Mutations in an antibody Fv against Desulfonatronum ferredoxin

The surface covered by the starting Fv on Desulfonatronum ferredoxin comprised two short helical stretches and neighbouring loops, with hydrophobic side chains lying among exposed backbone groups.

Target sequence: MTNTKQSTNKADLELDLEHCSGCQACLEMCPEVFGWDDNLDKPVLKESSGPRDQVLQVAAFCPMDCIRVAGWKRDW

Starting Fv: VH: EVQLVESGGGLVQPGGSLRLSCAASGFSISRDQIHWVRQAPGKGLEWVASIVLSLDFTSYADSVKGRFTISADTSKNTAYLQMNSLRAEDTAVYYCARFGRVYDSSGHYLWVIDYWGQGTLVTVSS VL: DIQMTQSPSSLSASVGDRVTITCRASQSISSLLAWYQQKPGKAPKLLIYSASTLQSGVPSRFSGSRSGTDFTLTISSLQPEDFATYYCQQTLGLPLTFGQGTKVEIK

Here is the predicted structure of the unmutated complex.
Amino acid sequence: MTNTKQSTNKADLELDLEHCSGCQACLEMCPEVFGWDDNLDKPVLKESSGPRDQVLQVAAFCPMDCIRVAGWKRDW
Amino acid sequence: EVQLVESGGGLVQPGGSLRLSCAASGFSISRDQIHWVRQAPGKGLEWVASIVLSLDFTSYADSVKGRFTISADTSKNTAYLQMNSLRAEDTAVYYCARFGRVYDSSGHYLWVIDYWGQGTLVTVSS
Amino acid sequence: DIQMTQSPSSLSASVGDRVTITCRASQSISSLLAWYQQKPGKAPKLLIYSASTLQSGVPSRFSGSRSGTDFTLTISSLQPEDFATYYCQQTLGLPLTFGQGTKVEIK
Repeated sequence: MTNTKQSTNKADLELDLEHCSGCQACLEMCPEVFGWDDNLDKPVLKESSGPRDQVLQVAAFCPMDCIRVAGWKRDW
Repeated sequence: EVQLVESGGGLVQPGGSLRLSCAASGFSISRDQIHWVRQAPGKGLEWVASIVLSLDFTSYADSVKGRFTISADTSKNTAYLQMNSLRAEDTAVYYCARFGRVYDSSGHYLWVIDYWGQGTLVTVSS
Repeated sequence: DIQMTQSPSSLSASVGDRVTITCRASQSISSLLAWYQQKPGKAPKLLIYSASTLQSGVPSRFSGSRSGTDFTLTISSLQPEDFATYYCQQTLGLPLTFGQGTKVEIK
């Protein structure tokens, strides 16, 4: 359900932290979307969505594929 | 053994075009990230473009945006850099580089450029 | 964009010297920093990633450390094959950015 206007082009995301190793890349790259749980040494979401290009970059730079981008598929 | 072999460099006039190839072996480009990094003579390293096939993601440095296009052919395990509207300041050795997943001593997995090709020289001169 | 400020631009040293090269990030990058060695006419070679982890096959005289946004590459006892240009690079995200390089020359 993508919006055609570029100013509203957001992407929804979820975390799958099973394999997260705690590198903190997502937090450093996008602190407005990601926070950090110091007890678990893993990220948490502050927001369930963010700018599409930024969210895709964060997903691309997660080495353990912990960031799932809803409605966005590599094979579409 | 991971290898990256660039080709397609040469001498070209300003405003001209070239297509660089990066033939990969020892890994699948569909799983990793390919980056083009260039180095002007006597200068430092400058990132140019990236492709992450698993997310259909491409990104470009501001200095080349609109003129360069990164692409890939997974059946040939090869990435490409189409360079249009070339300028003198594009003169450089162009490296193809793999962002590979590595494991650090603290138990973190990370992306890093772990393999570089030999480079191919592009000279843009009248 | 994350700027990487590397110093010095060049240095002269003798075989056996301890050499220290520094790199500062313009924002927090956690430990997401790599060091590369480049010899004339050759591609860069990965030395260190994640600030302090040696790449396989890199001699133990190379080490890296982090203090906040300041990162250091140290060569504990310089060898003839270590005369090269060294670059730091943040590996956090795009645009990928490198320090300007440090040329290590024979004194």

All structures and effects on binding came from computation rather than experiment. Binder residues are marked HC (heavy chain) or LC (light chain), and unmarked residues belong to the target. Numbering is sequential along each chain. Each mutant was built on and compared with the reference, the best design up to that point.

Mutant 1. The mutation was L to T at HC position 110, in CDR-H3, where leucine grazed C23 and P63. If it was introduced, predicted binding stayed about the same, and the reference stood. Threonine only brushed P63, suggesting that this position contributed little at this stage.

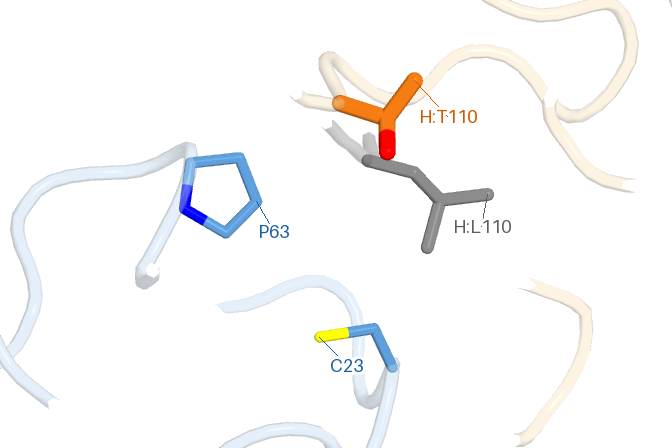
HC L to T at position 110 near C23 and P63, with the old side chain gray, the new one orange and target residues blue. In every panel, a dashed line is a polar contact in that particular model; the text counts only contacts that most of the models share.

Mutant 2. Here R to E at HC position 101 was examined; arginine packed against P63 and hydrogen-bonded to its backbone. Predicted binding was diminished, and the mutation was dropped. No reliable pose emerged. Glutamate cannot donate that hydrogen bond and may have been repelled by nearby D65.

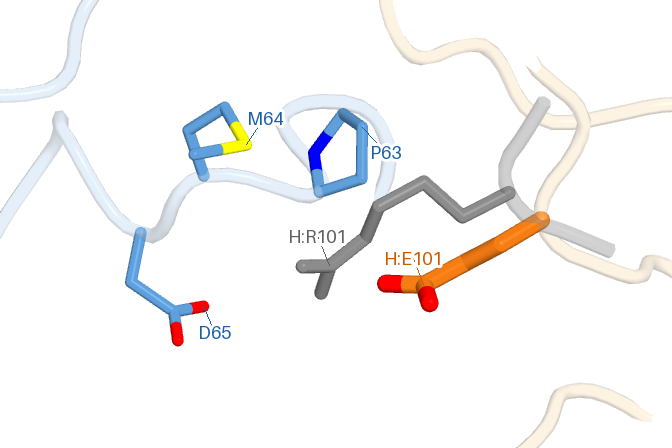
HC R to E at position 101, with P63, M64 and D65.

Mutant 3. G to Q at LC position 93 replaced a CDR-L3 glycine in slight contact with M29, Q57 and F61. Were the binder to take it on, little change in binding would be expected, so the reference was kept. Glutamine rested against M29, apparently to little benefit.

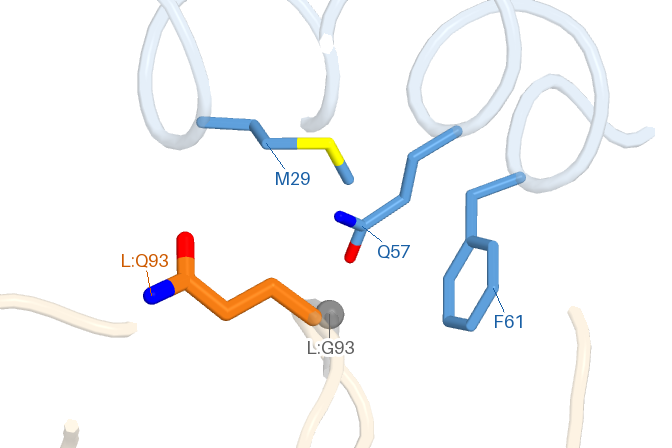
LC G to Q at position 93, with M29, Q57 and F61.

Mutant 4. L to F at LC position 32 altered a CDR-L1 residue that lay against A25. With this mutation, predicted binding improved, giving a new reference. Phenylalanine reached C23 as well as A25, probably covering more of this nonpolar patch.

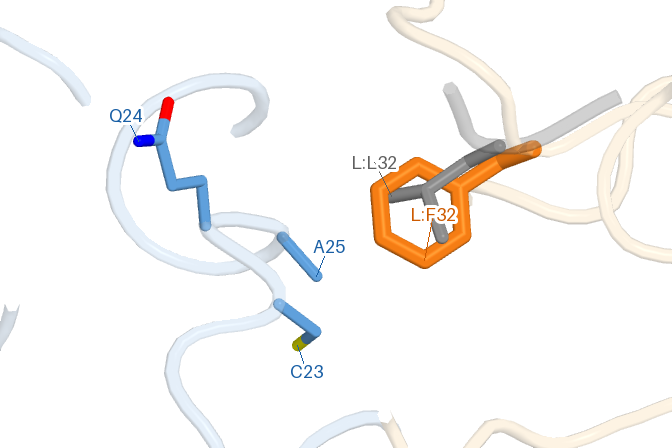
LC L to F at position 32, with C23, Q24 and A25.

Mutant 5. Y to E at HC position 109 was examined with three LC mutations: F to Y at position 32, L to E at position 92 and G to N at position 93. HC Y109 contacted S21, P63 and M64; the LC residues together touched C23, A25, E28, M29, Q57 and F61. Computed binding was greatly diminished, and the set was discarded. The pose was uncertain. Placing carboxylates against hydrophobic residues and E28 was a plausible cause.

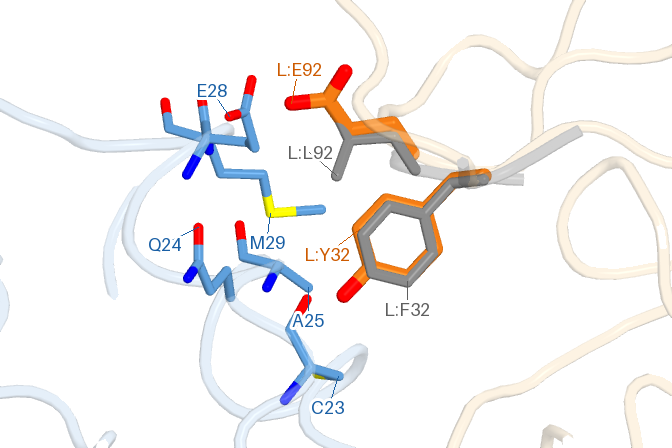
LC L to E at position 92 and F to Y at position 32, overlaid on the reference pose near C23, A25, E28 and M29.

Mutant 6. The HC mutations were R to S at position 31, which had no stable contact, and H to Y at position 108, which lay along S21 to C23 and hydrogen-bonded to the G22 backbone. Were the binder to take on both, a large loss of binding would be predicted; neither was kept. No dependable pose was found. Tyrosine may have fitted the histidine site poorly, but its effect was not isolated.

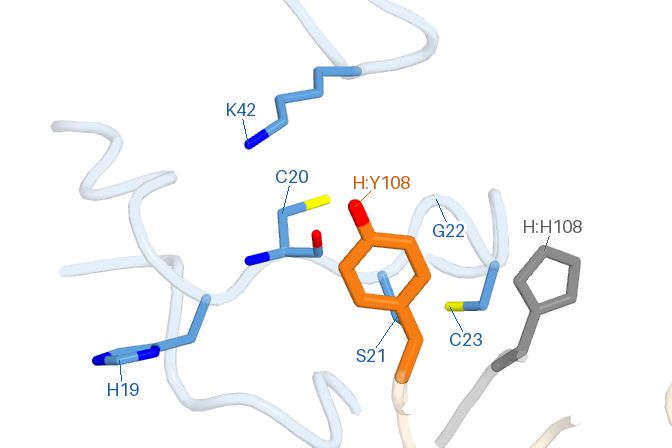
HC H to Y at position 108, overlaid on the reference pose near S21, G22 and C23.

Mutant 7. S to Y at HC position 54 accompanied W to R at HC position 111. Serine skimmed K73 and R74, while tryptophan contacted F61 and P63 and hydrogen-bonded to the A60 backbone. If both were introduced, modelled binding improved, and this became the reference. HC Y54 lightly touched A60, D65 and W72; HC R111 kept the A60 bond and P63 contact. Positive charge may have suited this acidic target, though the contacts did not explain the gain.

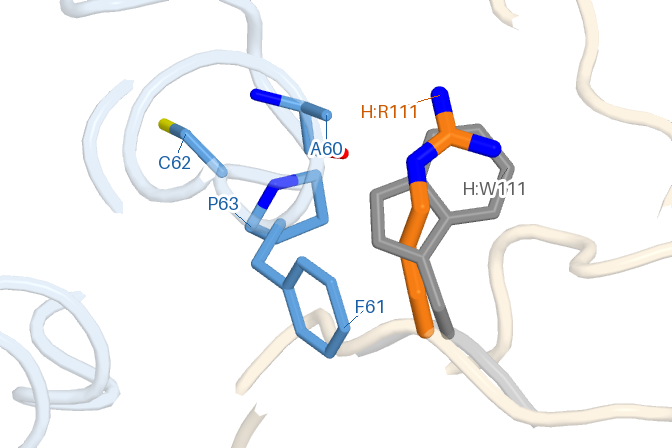
HC W to R at position 111, with A60, F61 and P63.

Mutant 8. Four mutations were examined: F to R at HC position 99, L to T at HC position 110, S to F at LC position 31 and F to L at LC position 32. The old residues, respectively, packed on F61, grazed P63, made no lasting contact, and covered C23 and A25. Predicted binding was enhanced, and all four were carried forward.

HC R99 retained F61 and added hydrogen bonds to the A60 and F61 backbone, and HC T110 met M64. LC F31 covered S21 and C23, perhaps making a ring at LC position 32 dispensable; leucine there still touched C23. Elsewhere, HC R31 and HC Y54 gained W76, while HC R101 left P63 and M64. No single mutation could be credited.

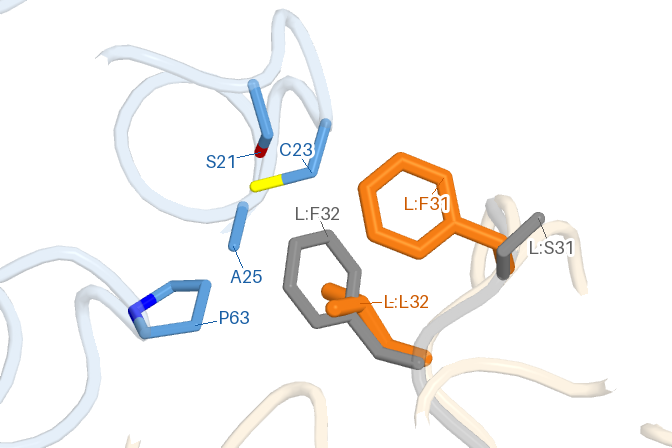
LC F to L at position 32 and S to F at position 31 near S21, C23 and A25, with the earlier binder overlaid on the mutant pose.

Mutant 9. R to F at HC position 101 was paired with Y to M at HC position 109. Both old residues packed against W76, and tyrosine hydrogen-bonded to D65, R74 and W76. Were the binder to adopt them, the predicted result would be much weaker binding, so the reference remained. Phenylalanine lay on M64 and D65, and methionine only brushed P63 and M64. Salt bridges from HC R31 to D75 and HC D56 to R52 also vanished. Losing this polar network probably outweighed the new packing.

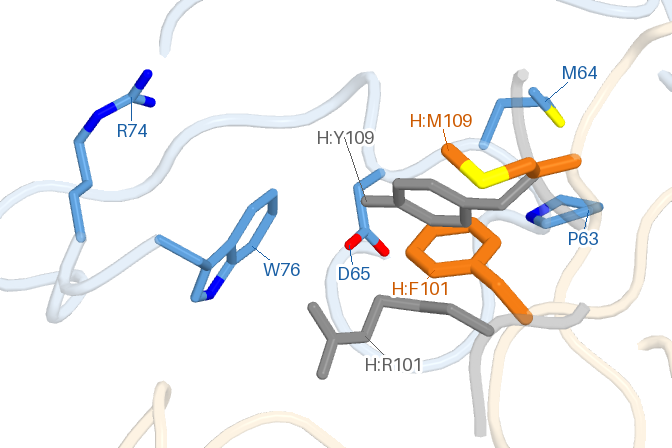
HC Y to M at position 109 and R to F at position 101, with M64, D65, R74 and W76.

Mutant 10. H to Y at HC position 108, now resting on H19, was combined with L to I at LC position 96, which contacted F61. If both were introduced, computed binding improved, making this the reference. Tyrosine kept H19, packed against M64 and hydrogen-bonded to its backbone; isoleucine stayed on F61. HC Y54 also gained a backbone hydrogen bond with K73. The contrast with mutant 6 could reflect the shifted CDR-H3 contacts or the different accompanying mutation.

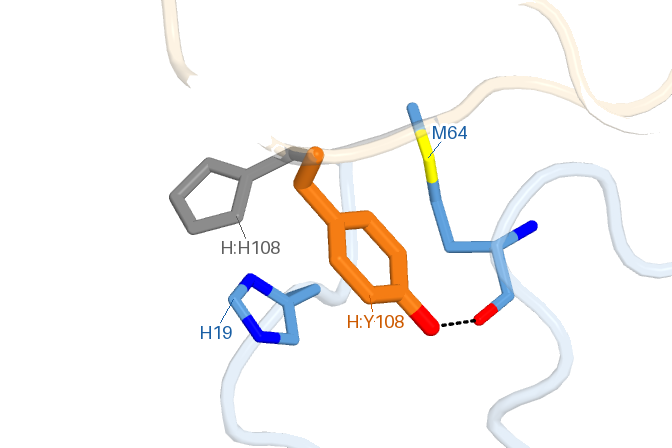
HC H to Y at position 108, with H19 and M64.

Mutant 11. Four HC mutations were examined: V to I at position 52, Y to V at position 54, L to I at position 55 and Y to F at position 109. The three CDR-H2 residues together touched A59, A60, V69, W72, K73 and W76; HC Y109 hydrogen-bonded to D65 and W76. Predicted binding fell sharply, and none was retained. With no trustworthy pose, the lost ring at position 54 and hydroxyl at position 109 were only candidate causes.

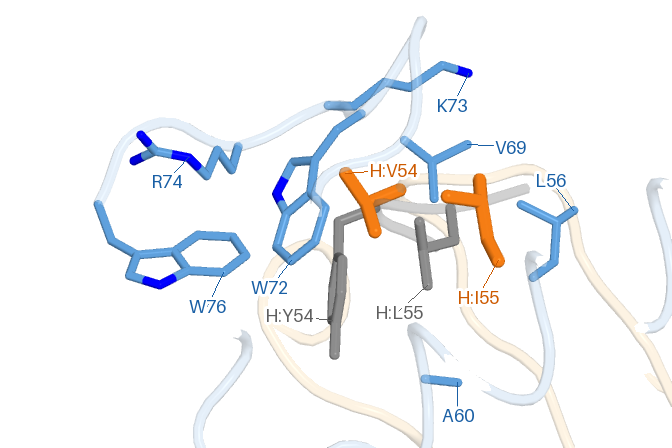
HC L to I at position 55 and Y to V at position 54, overlaid on the reference pose near A60, V69, W72 and W76.

Mutant 12. The LC mutations were L to D at position 92, which lay on A25, E28 and M29, and L to G at position 94, which lay on Q57 and F61. Were the binder to take them on, a large loss of binding would be expected; the reference stood. The complex could not be modelled reliably. Both mutations removed hydrophobic bulk, and aspartate may have repelled E28.

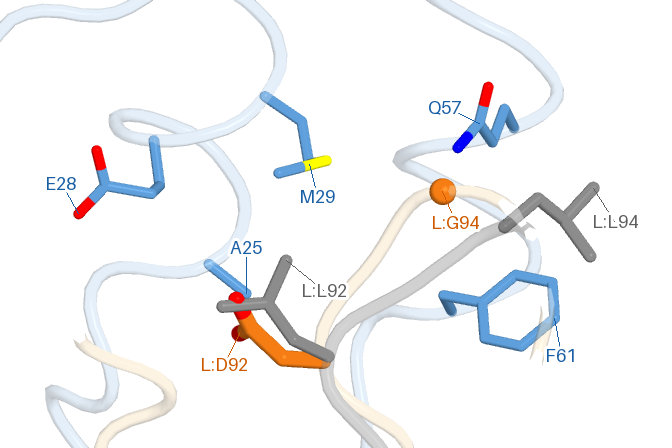
LC L to D at position 92 and L to G at position 94, overlaid on the reference pose near E28, M29, Q57 and F61.

Mutant 13. The LC received S to N at position 28, S to F at position 30, L to E at position 92 and L to T at position 94. LC S28 had no persistent contact, LC S30 hydrogen-bonded to the C23 backbone, and the leucines packed as in mutant 12. If all were introduced, predicted binding weakened greatly, and they were dropped. The pose was unresolved. Losing the serine hydroxyl and both leucines probably undermined the LC contacts.

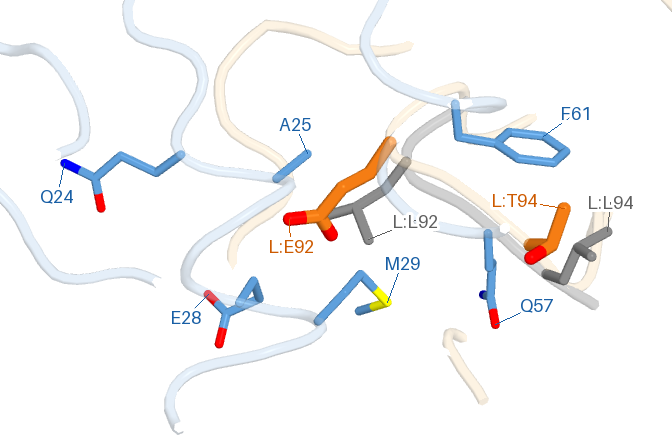
LC L to E at position 92 and L to T at position 94, overlaid on the reference pose near A25, E28, Q57 and F61.

Mutant 14. Here Y to P at HC position 54 and Y to Q at HC position 109 were examined. The first tyrosine contacted W72, K73 and W76, and the second D65 and W76. Computed binding was severely diminished, leaving the reference unchanged. No credible pose resulted. Both rings were lost, and proline, lacking an amide hydrogen, may have disrupted backbone pairing with K73.

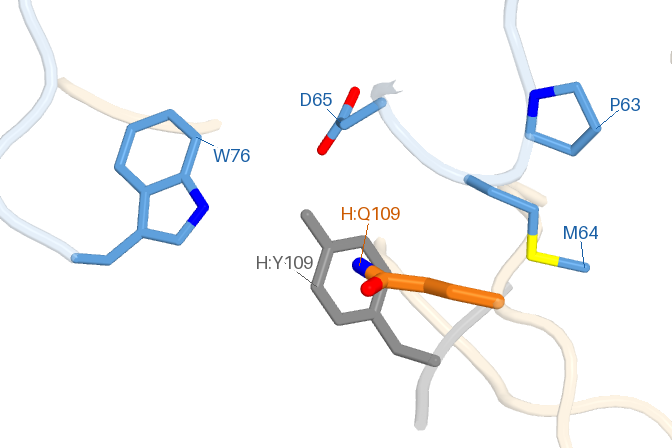
HC Y to Q at position 109, overlaid on the reference pose near M64, D65 and W76.

Mutant 15. S to M at LC position 30, which bonded to C23, came with L to W at LC position 94, which contacted Q57 and F61. Were the binder to take on both, weaker binding would be predicted, so neither was kept. Tryptophan preserved both contacts, but methionine merely grazed G22 to Q24, and LC F31 lost S21. The missing serine hydrogen bond seemed the likelier cause.

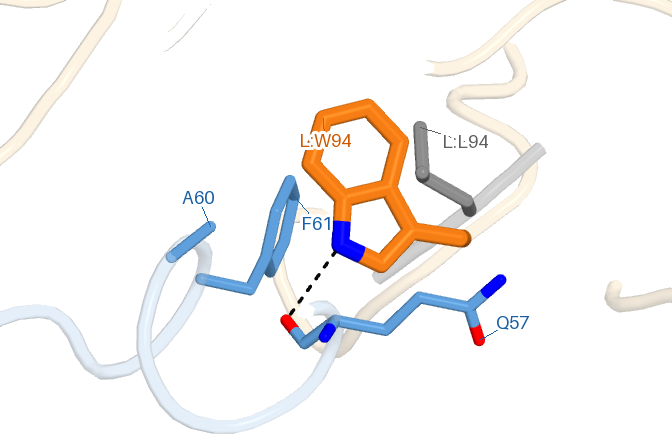
LC L to W at position 94, with Q57, A60 and F61.

Mutant 16. Y to N at HC position 54, which packed against W72, K73 and W76, was joined by S to R at LC position 28, which lacked a stable contact. If both were introduced, modelled binding weakened, and the reference stood. Asparagine only skimmed W72 and K73, and HC Y109 lost its bond to W76. Arginine brushed E28 without forming a salt bridge, probably too little to offset the lost aromatic packing.

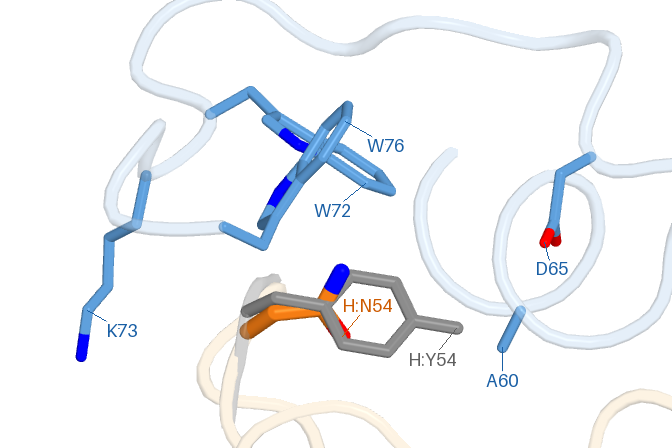
HC Y to N at position 54, with W72, K73 and W76.

Mutant 10 was the best design overall, with a confidently modelled interface and predicted binding far better than that of the starting Fv.

Final Fv: VH: EVQLVESGGGLVQPGGSLRLSCAASGFSISRDQIHWVRQAPGKGLEWVASIVLYLDFTSYADSVKGRFTISADTSKNTAYLQMNSLRAEDTAVYYCARRGRVYDSSGYYTRVIDYWGQGTLVTVSS VL: DIQMTQSPSSLSASVGDRVTITCRASQSISFLLAWYQQKPGKAPKLLIYSASTLQSGVPSRFSGSRSGTDFTLTISSLQPEDFATYYCQQTLGLPITFGQGTKVEIK

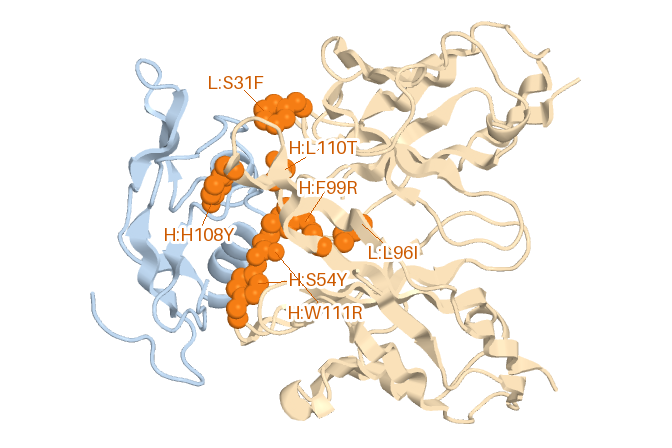
The final complex, with the target pale blue, the binder pale orange and side chains differing from the start shown as orange spheres.

The predictions favored hydrogen-bond donors facing the target's backbone and acidic residues: HC Q33 and HC R99 at A60 and F61, HC Y108 at M64, HC Y109 and HC R111 at D65, HC R31 at D75, and a small LC S30 at C23. They also favored aromatic rings at HC position 54, against W72 and W76, and at LC position 31 or 32, over C23. Hydrophobic side chains at HC positions 55 and 57 and LC positions 92, 94 and 96 covered the two helical stretches.

Glutamate at HC position 101 was disfavored on its own. Acidic residues at LC position 92, small residues at LC position 94, bulky ones at LC position 30 and replacement of HC Y54 or HC Y109 also appeared best avoided, although these were tested only in combination.